Fitting a nanobody to the helical face of a DUF1801 protein

A surface that mixes oily side chains with charged ones asks two things of a binder: cover the hydrophobic patch closely, and avoid burying charges without partners. The DUF1801 domain-containing protein from Shimia poses this problem. Its helices expose methionine, leucine and phenylalanine alongside acidic residues and a basic stretch at the end of the chain.

Here a nanobody is mutated against that site, and each variant is compared with the baseline, the best design so far. All structures and outcomes are computed by a structural model, so they are plausible but untested.

Target sequence: MTVSSYIDSLPPAPRAHLNLLQQIIRNAADTSAATPLTENLKWGQPSYAPPKGMGTPIRLSWSEKTPDHVAFLVHCQTSLVEEWRLMFGETYVFDGNRAVHLQVAQPLPKDALHQMAVMALTYHTRKP

Starting nanobody: QVQLQESGGGLVQAGGSLRLSCTTSGRTSGISLLSWFRQAPGEEREFVGAIYSGGGSTYYADSVKGRFTISRDNAKNTFYLQMNSLKTEDTAVYYCAALTVDRSSGEKYSAYWGQGTQVTVSS

Predicted complex (target, then binder):
Amino acid sequence: MTVSSYIDSLPPAPRAHLNLLQQIIRNAADTSAATPLTENLKWGQPSYAPPKGMGTPIRLSWSEKTPDHVAFLVHCQTSLVEEWRLMFGETYVFDGNRAVHLQVAQPLPKDALHQMAVMALTYHTRKP
Amino acid sequence: QVQLQESGGGLVQAGGSLRLSCTTSGRTSGISLLSWFRQAPGEEREFVGAIYSGGGSTYYADSVKGRFTISRDNAKNTFYLQMNSLKTEDTAVYYCAALTVDRSSGEKYSAYWGQGTQVTVSS
Repeated sequence: MTVSSYIDSLPPAPRAHLNLLQQIIRNAADTSAATPLTENLKWGQPSYAPPKGMGTPIRLSWSEKTPDHVAFLVHCQTSLVEEWRLMFGETYVFDGNRAVHLQVAQPLPKDALHQMAVMALTYHTRKP
Repeated sequence: QVQLQESGGGLVQAGGSLRLSCTTSGRTSGISLLSWFRQAPGEEREFVGAIYSGGGSTYYADSVKGRFTISRDNAKNTFYLQMNSLKTEDTAVYYCAALTVDRSSGEKYSAYWGQGTQVTVSS
């Protein structure tokens, strides 16, 4: 299964969200020069990895068990969700150290997500 | 441990320009990200733009891209938001924020916020 076949297999609403999230991630990579992205499935989920040593991968998922949200995921050993909580606060639903959850029934907060993506894709190079 | 103070807000006519300053003090060596947010009355706080310490690259919200520019002067511990072609919808309280990392006891992250400065754009 490829990234495109995974996304195309989803119901219309989560499919639209994941397509937009993919676009946000690609745009973030371009604006932060974290290109090329390596795009493939990891653990059955779309994964978008920046060049080695620049940042850390972002993954996307949706599950019939939790149909009301999609997940925008990072590796749980990073500080990214901690950083996102500190900067973006109570507006968003964060899951542990690994994800922000985005409601399928609500428009995506594109500017905030772009910034979250930049923080992930530049995770190593942006540190002082 | 990091203090931020905004300045430069005020009243300006639509189409005009304004420059905001954010002066940082305290333990500024740990700053990993500097950003601007804004909040209009009755609205949630919204991201405006950011500059990160590695490489100095900048990023902007779509609503301000091409009109606003972030820069910094490390010698003065100050970063700026240059706002051009202002619109009435840019009216808000503008906040600067710093995300810091402290590696002395593992990696501890913190966020610090300024008090805000009012920008009012009249038609």

What happens when S53G and L99N are made together? In the binder, Ser53 of CDR2 hydrogen-bonds to the backbone of target Arg126, while Leu99 of CDR3 rests against target Glu83, Leu86 and Met87.

Result: Predicted binding is much weaker, and no reliable pose emerges. A polar amide may suit the oily patch poorly, but the lost serine hydroxyl could also matter.

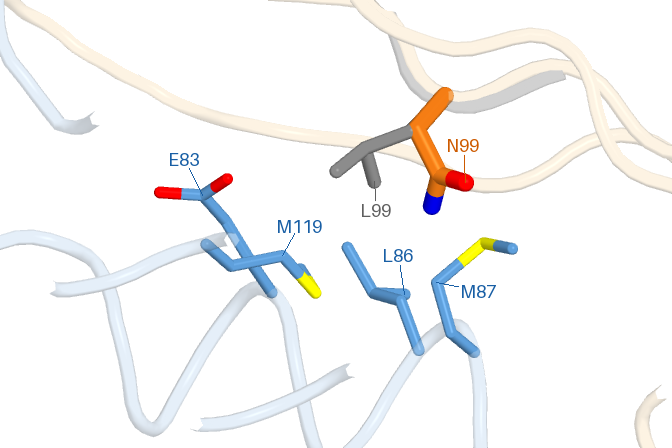
L99N, laid onto the baseline pose, with the old side chain gray, the new one orange, and target Glu83, Leu86, Met87 and Met119 blue. Dashes in these pictures mark polar contacts in a single prediction; the description keeps to bonds found in a majority of the models.

How does Y109R fare? This CDR3 tyrosine hydrogen-bonds to target Ser79 and Lys127 and lies against Glu82 and Glu83.

Result: Predicted affinity falls sharply, leaving the binder's placement uncertain. Despite the nearby glutamates, arginine may be repelled by target Lys127.

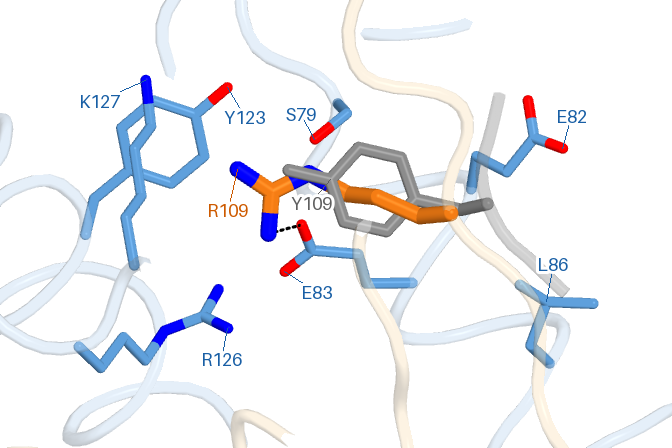
Y109R with target Ser79, Glu82, Glu83 and Lys127.

What about L33E with S53W? Binder Leu33, in CDR1, contacts target Met119, and binder Ser53 bonds to the target backbone at Arg126.

Result: The predicted effect is strongly negative, with no dependable structure. A charge against methionine and a bulky ring in place of serine are both plausible costs.

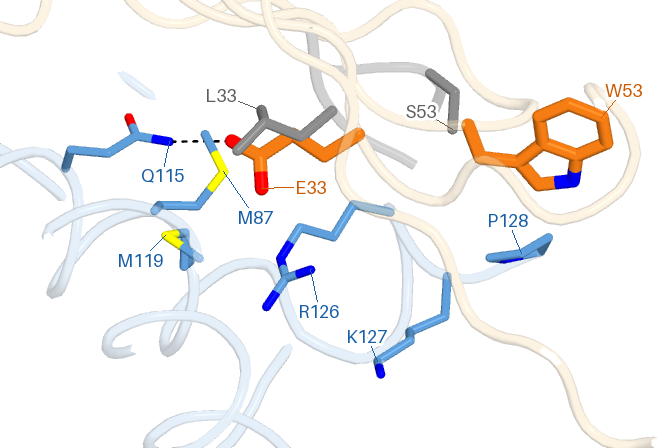
L33E and S53W with target Met119, Arg126, Lys127 and Pro128.

What do Y109H and A111L do in CDR3? The tyrosine links target Ser79 and Lys127, and the alanine sits against target Leu86.

Result: The pair is predicted to impair binding severely, and the new contacts cannot be assigned. Histidine may fall short of the tyrosine's partners, or leucine may crowd the helix.

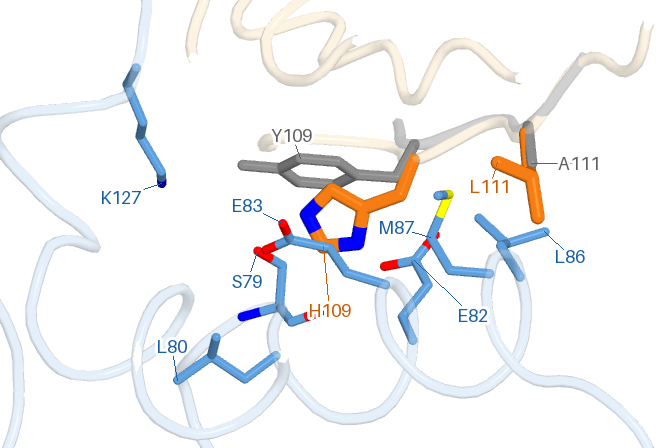
Y109H and A111L, laid onto the baseline pose, with target Ser79, Glu83, Leu86 and Lys127.

How does S32E combine with S53G? Binder Ser32, in CDR1, only grazes target Arg126 and Pro128, while binder Ser53 makes its hydrogen bond to the Arg126 backbone.

Result: Predicted binding is far weaker, without a settled pose. Glycine removes a hydroxyl and may loosen CDR2, though its effect cannot be separated from the glutamate's.

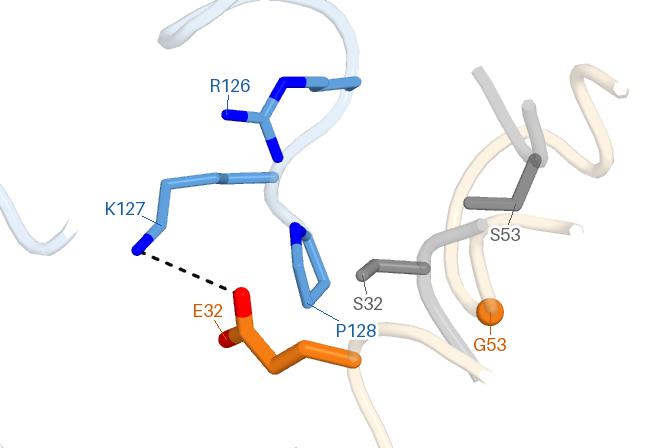
S32E and S53G with target Arg126, Lys127 and Pro128.

What does Y59L change? Tyr59, in the binder's CDR2, leans on target His114.

Result: Predicted affinity is essentially unchanged, and the mutation is not kept. The binder adopts a different pose, in which its Leu59 lightly brushes target Met87 and Gln115. The tie therefore does not show that leucine can do the tyrosine's job.

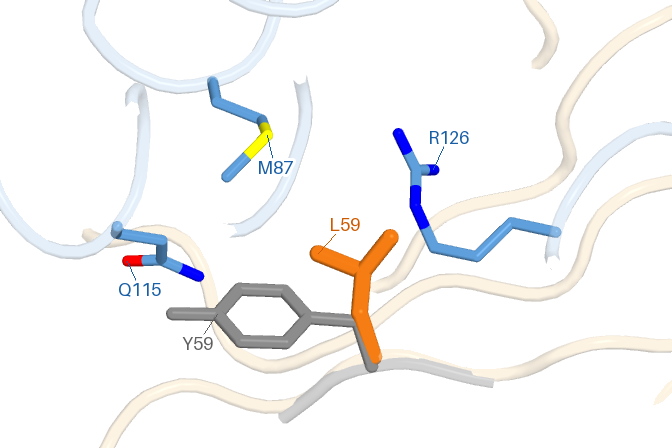
Y59L, with the old binder laid onto the new pose, beside target Met87, Gln115 and Arg126.

What follows from S53W plus E107P? Binder Ser53 bonds to target Arg126, and Glu107 of CDR3 forms a salt bridge with target Lys127.

Result: These mutations are predicted to weaken binding, and the geometry is unresolved. Both remove a polar partner for the target's basic end, and proline may also distort the loop.

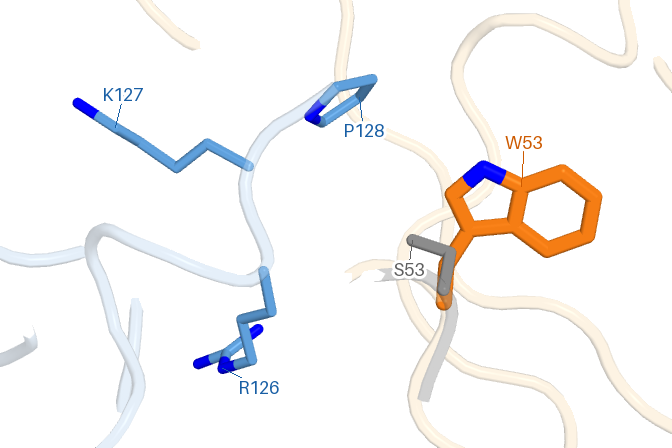
S53W with target Arg126, Lys127 and Pro128.

And E107Y alone? It replaces the binder glutamate that pairs with target Lys127.

Result: Predicted affinity falls. The tyrosine still lies against the lysine but cannot form a salt bridge, suggesting that this lysine prefers a negatively charged partner.

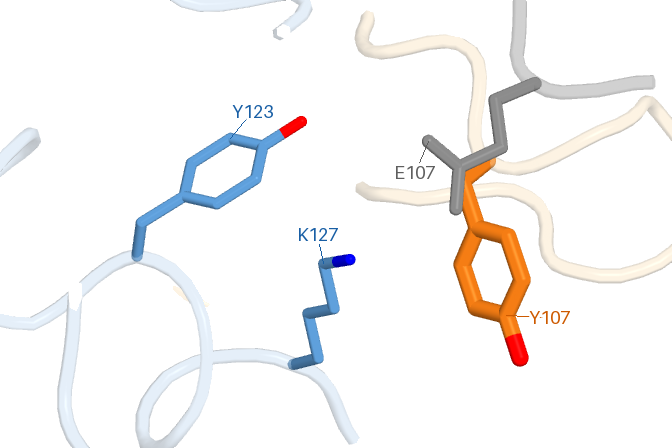
E107Y with target Tyr123 and Lys127.

How does the interface respond to L99V? The binder's leucine covers target Glu83, Leu86 and Met87.

Result: Predicted binding is much weaker, with no trustworthy pose. Valine is hydrophobic too, but it is shorter and branches nearer the backbone, so reach and shape probably matter here.

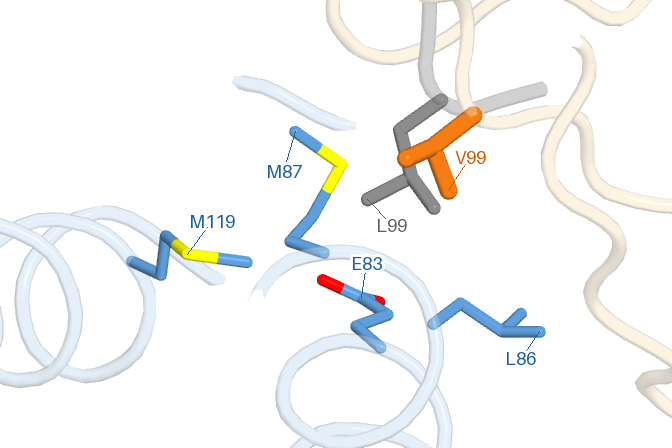
L99V with target Glu83, Leu86, Met87 and Met119.

What comes of S53Q with S110F? Binder Ser53 bonds to the backbone of target Arg126, whereas Ser110 of CDR3 has only glancing contact with target Leu86.

Result: The predicted effect is negative, and the arrangement is uncertain. Glutamine may be too long to reproduce the serine's bond, or phenylalanine may lack room.

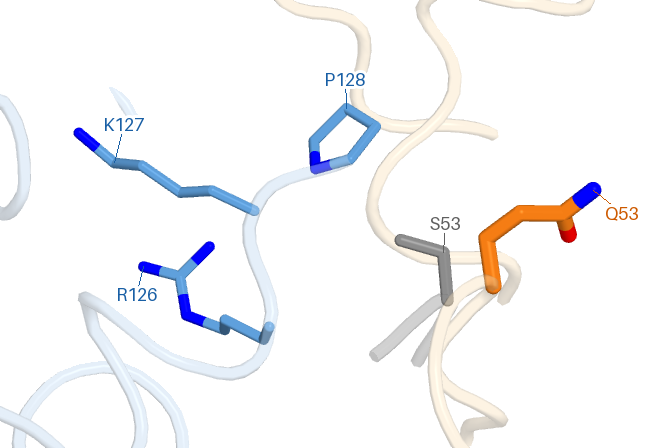
S53Q, laid onto the baseline pose, with target Arg126, Lys127 and Pro128.

What does Y59R do? It exchanges the binder ring that contacts target His114 for a long, positively charged side chain.

Result: Predicted affinity drops steeply. Positive charge may be unwelcome at this spot, but there is no reliable pose whose contacts could explain the loss.

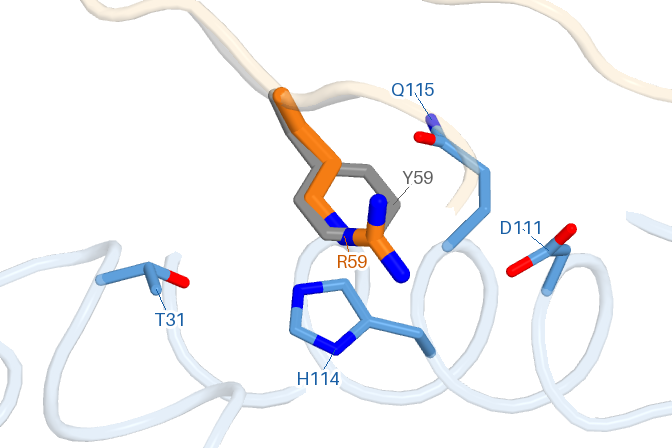
Y59R with target Thr31, Asp111, His114 and Gln115.

How do I31E and Y59F fare together? Ile31 of CDR1 skims target Pro128, and binder Tyr59 meets target His114.

Result: The variant is predicted to impair binding, and it cannot be placed with confidence. Either the added charge or the missing hydroxyl could be responsible.

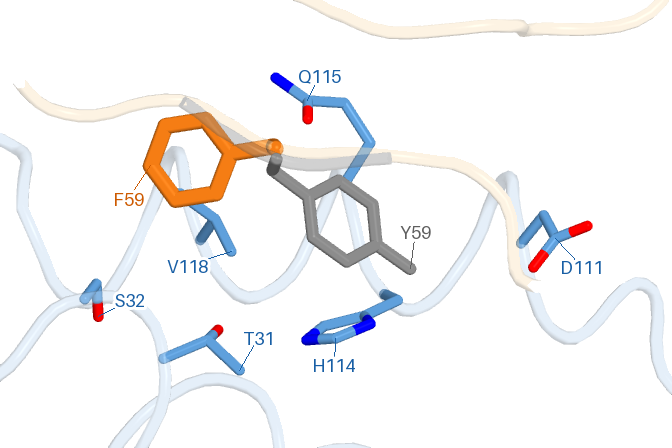
Y59F, laid onto the baseline pose, with target Asp111, His114, Gln115 and Val118.

What about Y59S with L99F? The binder's tyrosine touches target His114, and its leucine fits against target Glu83, Leu86 and Met87.

Result: Predicted binding is far weaker, with no clear pose. One position loses a ring while the other gains one, and this variant alone cannot say which matters.

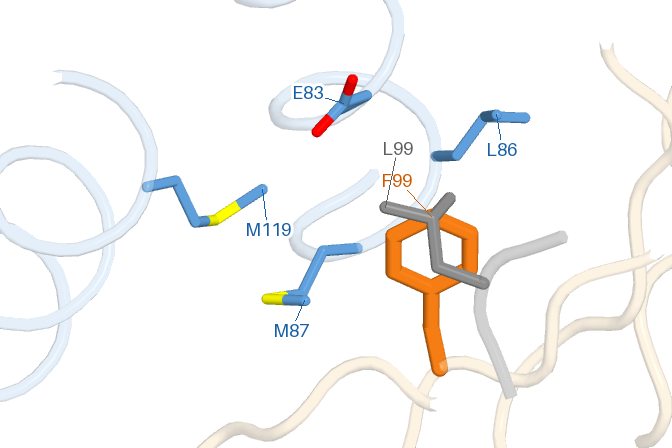
L99F with target Glu83, Leu86, Met87 and Met119.

What happens with two new aromatics in CDR3, L99Y and E107W? The leucine sits on the patch around target Met87, and the glutamate pairs with target Lys127.

Result: The predicted effect is large and negative, and the new contacts are unknown. Crowding at the patch and loss of the salt bridge may both contribute.

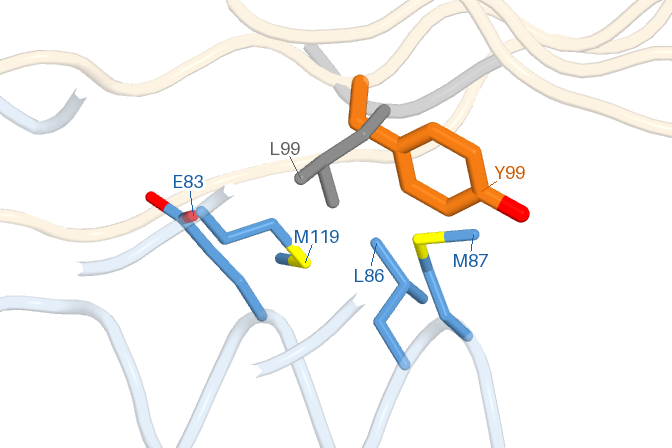
L99Y with target Glu83, Leu86, Met87 and Met119.

What does L99F do by itself? Only the binder leucine against target Glu83, Leu86 and Met87 changes.

Result: It is predicted to weaken binding greatly, again without a dependable structure. This mutation could thus account for the earlier loss alongside Y59S. Since smaller valine also fares badly, the patch seems to select for leucine's shape.

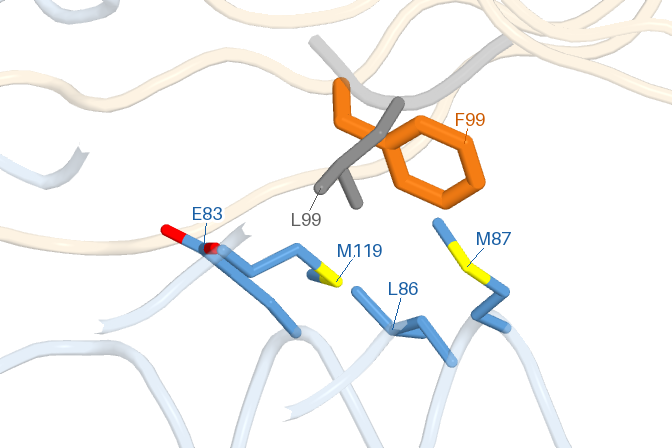
L99F beside target Glu83, Leu86, Met87 and Met119.

How does Y59F behave with A111T? Binder Tyr59 contacts target His114, and binder Ala111 contacts target Leu86.

Result: Predicted affinity falls a long way, and no pose is convincing. Both variants that enlarge Ala111 do poorly, hinting at limited space, but each carries a second mutation.

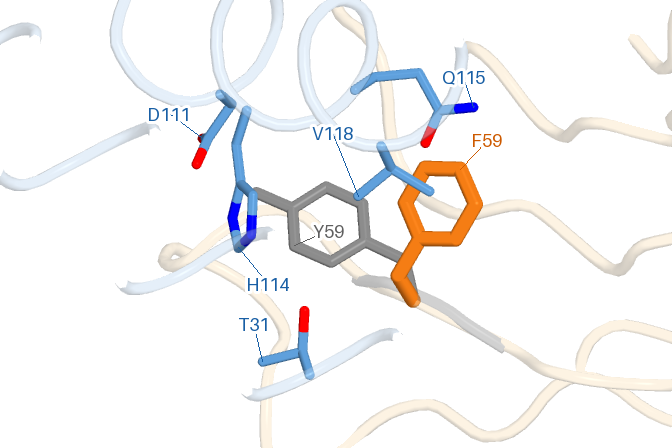
Y59F, laid onto the baseline pose, with target Asp111, His114, Gln115 and Val118.

What do Y59S and Y109E do together? Binder Tyr59 rests on target His114, while binder Tyr109 hydrogen-bonds to target Ser79 and Lys127 and lies along Glu82 and Glu83.

Result: Predicted binding is much stronger, and both mutations enter the baseline. The new Ser59 hydrogen-bonds to target Gln115. The new Glu109 keeps the bond to target Ser79 and forms a salt bridge with Lys127, although it sits against the like-charged Glu83.

Other binder contacts shift too. Ser32 gains a hydrogen bond to target Arg126, and Ser53 packs against that arginine. Binder Val101 leaves target Pro128, and binder Glu107 gives up its salt bridge with target Lys127. Position 109 may be a better place from which to engage that lysine, which would fit the poor showing of arginine there. Still, neither mutation is tested alone, so the credit belongs to the pair.

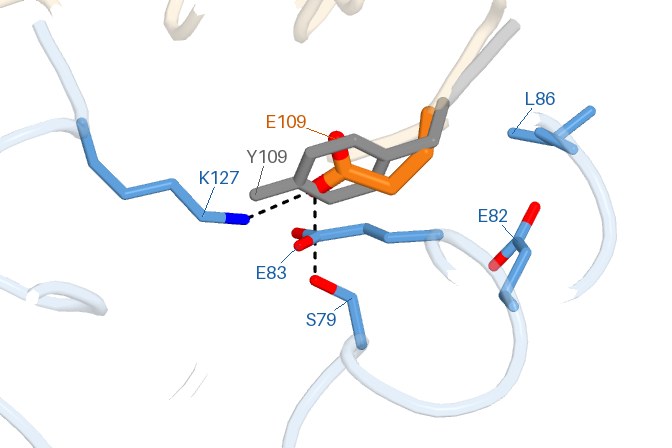
Y109E with target Ser79, Glu82, Glu83, Leu86 and Lys127.

What does E107R do on this baseline? Binder Glu107 now has no steady contact with the target.

Result: The charge reversal is predicted to improve binding, and it is kept. Arg107 only brushes target Tyr123, and binder Ser53 loses its packing against target Arg126, so direct contacts do not explain the gain. With binder Glu109 now serving the lysine, removing a spare negative charge may ease repulsion near the target's acidic helix.

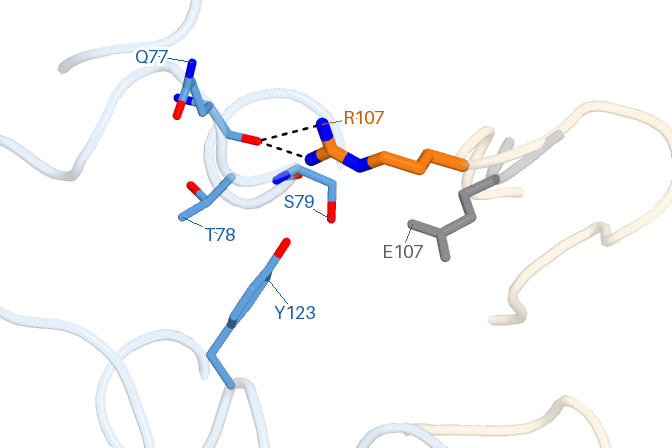
E107R with target Gln77, Thr78, Ser79 and Tyr123.

The best design overall carries Y59S, E107R and Y109E. Its predicted binding is much stronger than that of the starting nanobody, and its interface is modelled with confidence.

Final nanobody: QVQLQESGGGLVQAGGSLRLSCTTSGRTSGISLLSWFRQAPGEEREFVGAIYSGGGSTSYADSVKGRFTISRDNAKNTFYLQMNSLKTEDTAVYYCAALTVDRSSGRKESAYWGQGTQVTVSS

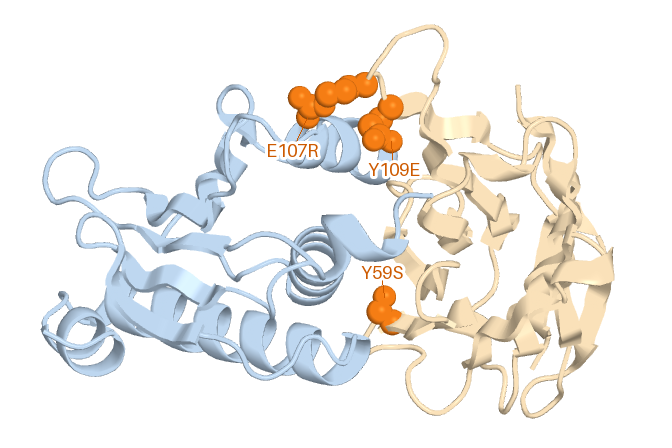
The whole final complex, with the target pale blue, the binder pale orange, and the side chains changed by Y59S, E107R and Y109E as orange spheres.

Against this target, the predictions favor a closely fitted hydrophobic center. The clearest preference is for leucine at binder position 99, against target Glu83 and Met87, where both valine and phenylalanine are costly. Around it, binder Leu33 meets target Met119, framework Phe37 covers target Met87 and Phe88, and binder Ala111 touches target Leu86. Keeping these is the cautious choice, though none is tested individually.

At the rim, the predictions favor matched polar partners. Target Lys127 appears to want a carboxylate. The best arrangement supplies one from binder Glu109, which also bonds to target Ser79, together with a small hydroxyl side chain at binder position 59 for target Gln115. With that pair in place, arginine is favored over glutamate at binder position 107.

The predictions argue against arginine at binder positions 59 and 109, and against leaving target Lys127 without an acidic partner. Replacing binder Ser53 also looks risky, although that evidence comes entirely from double mutations.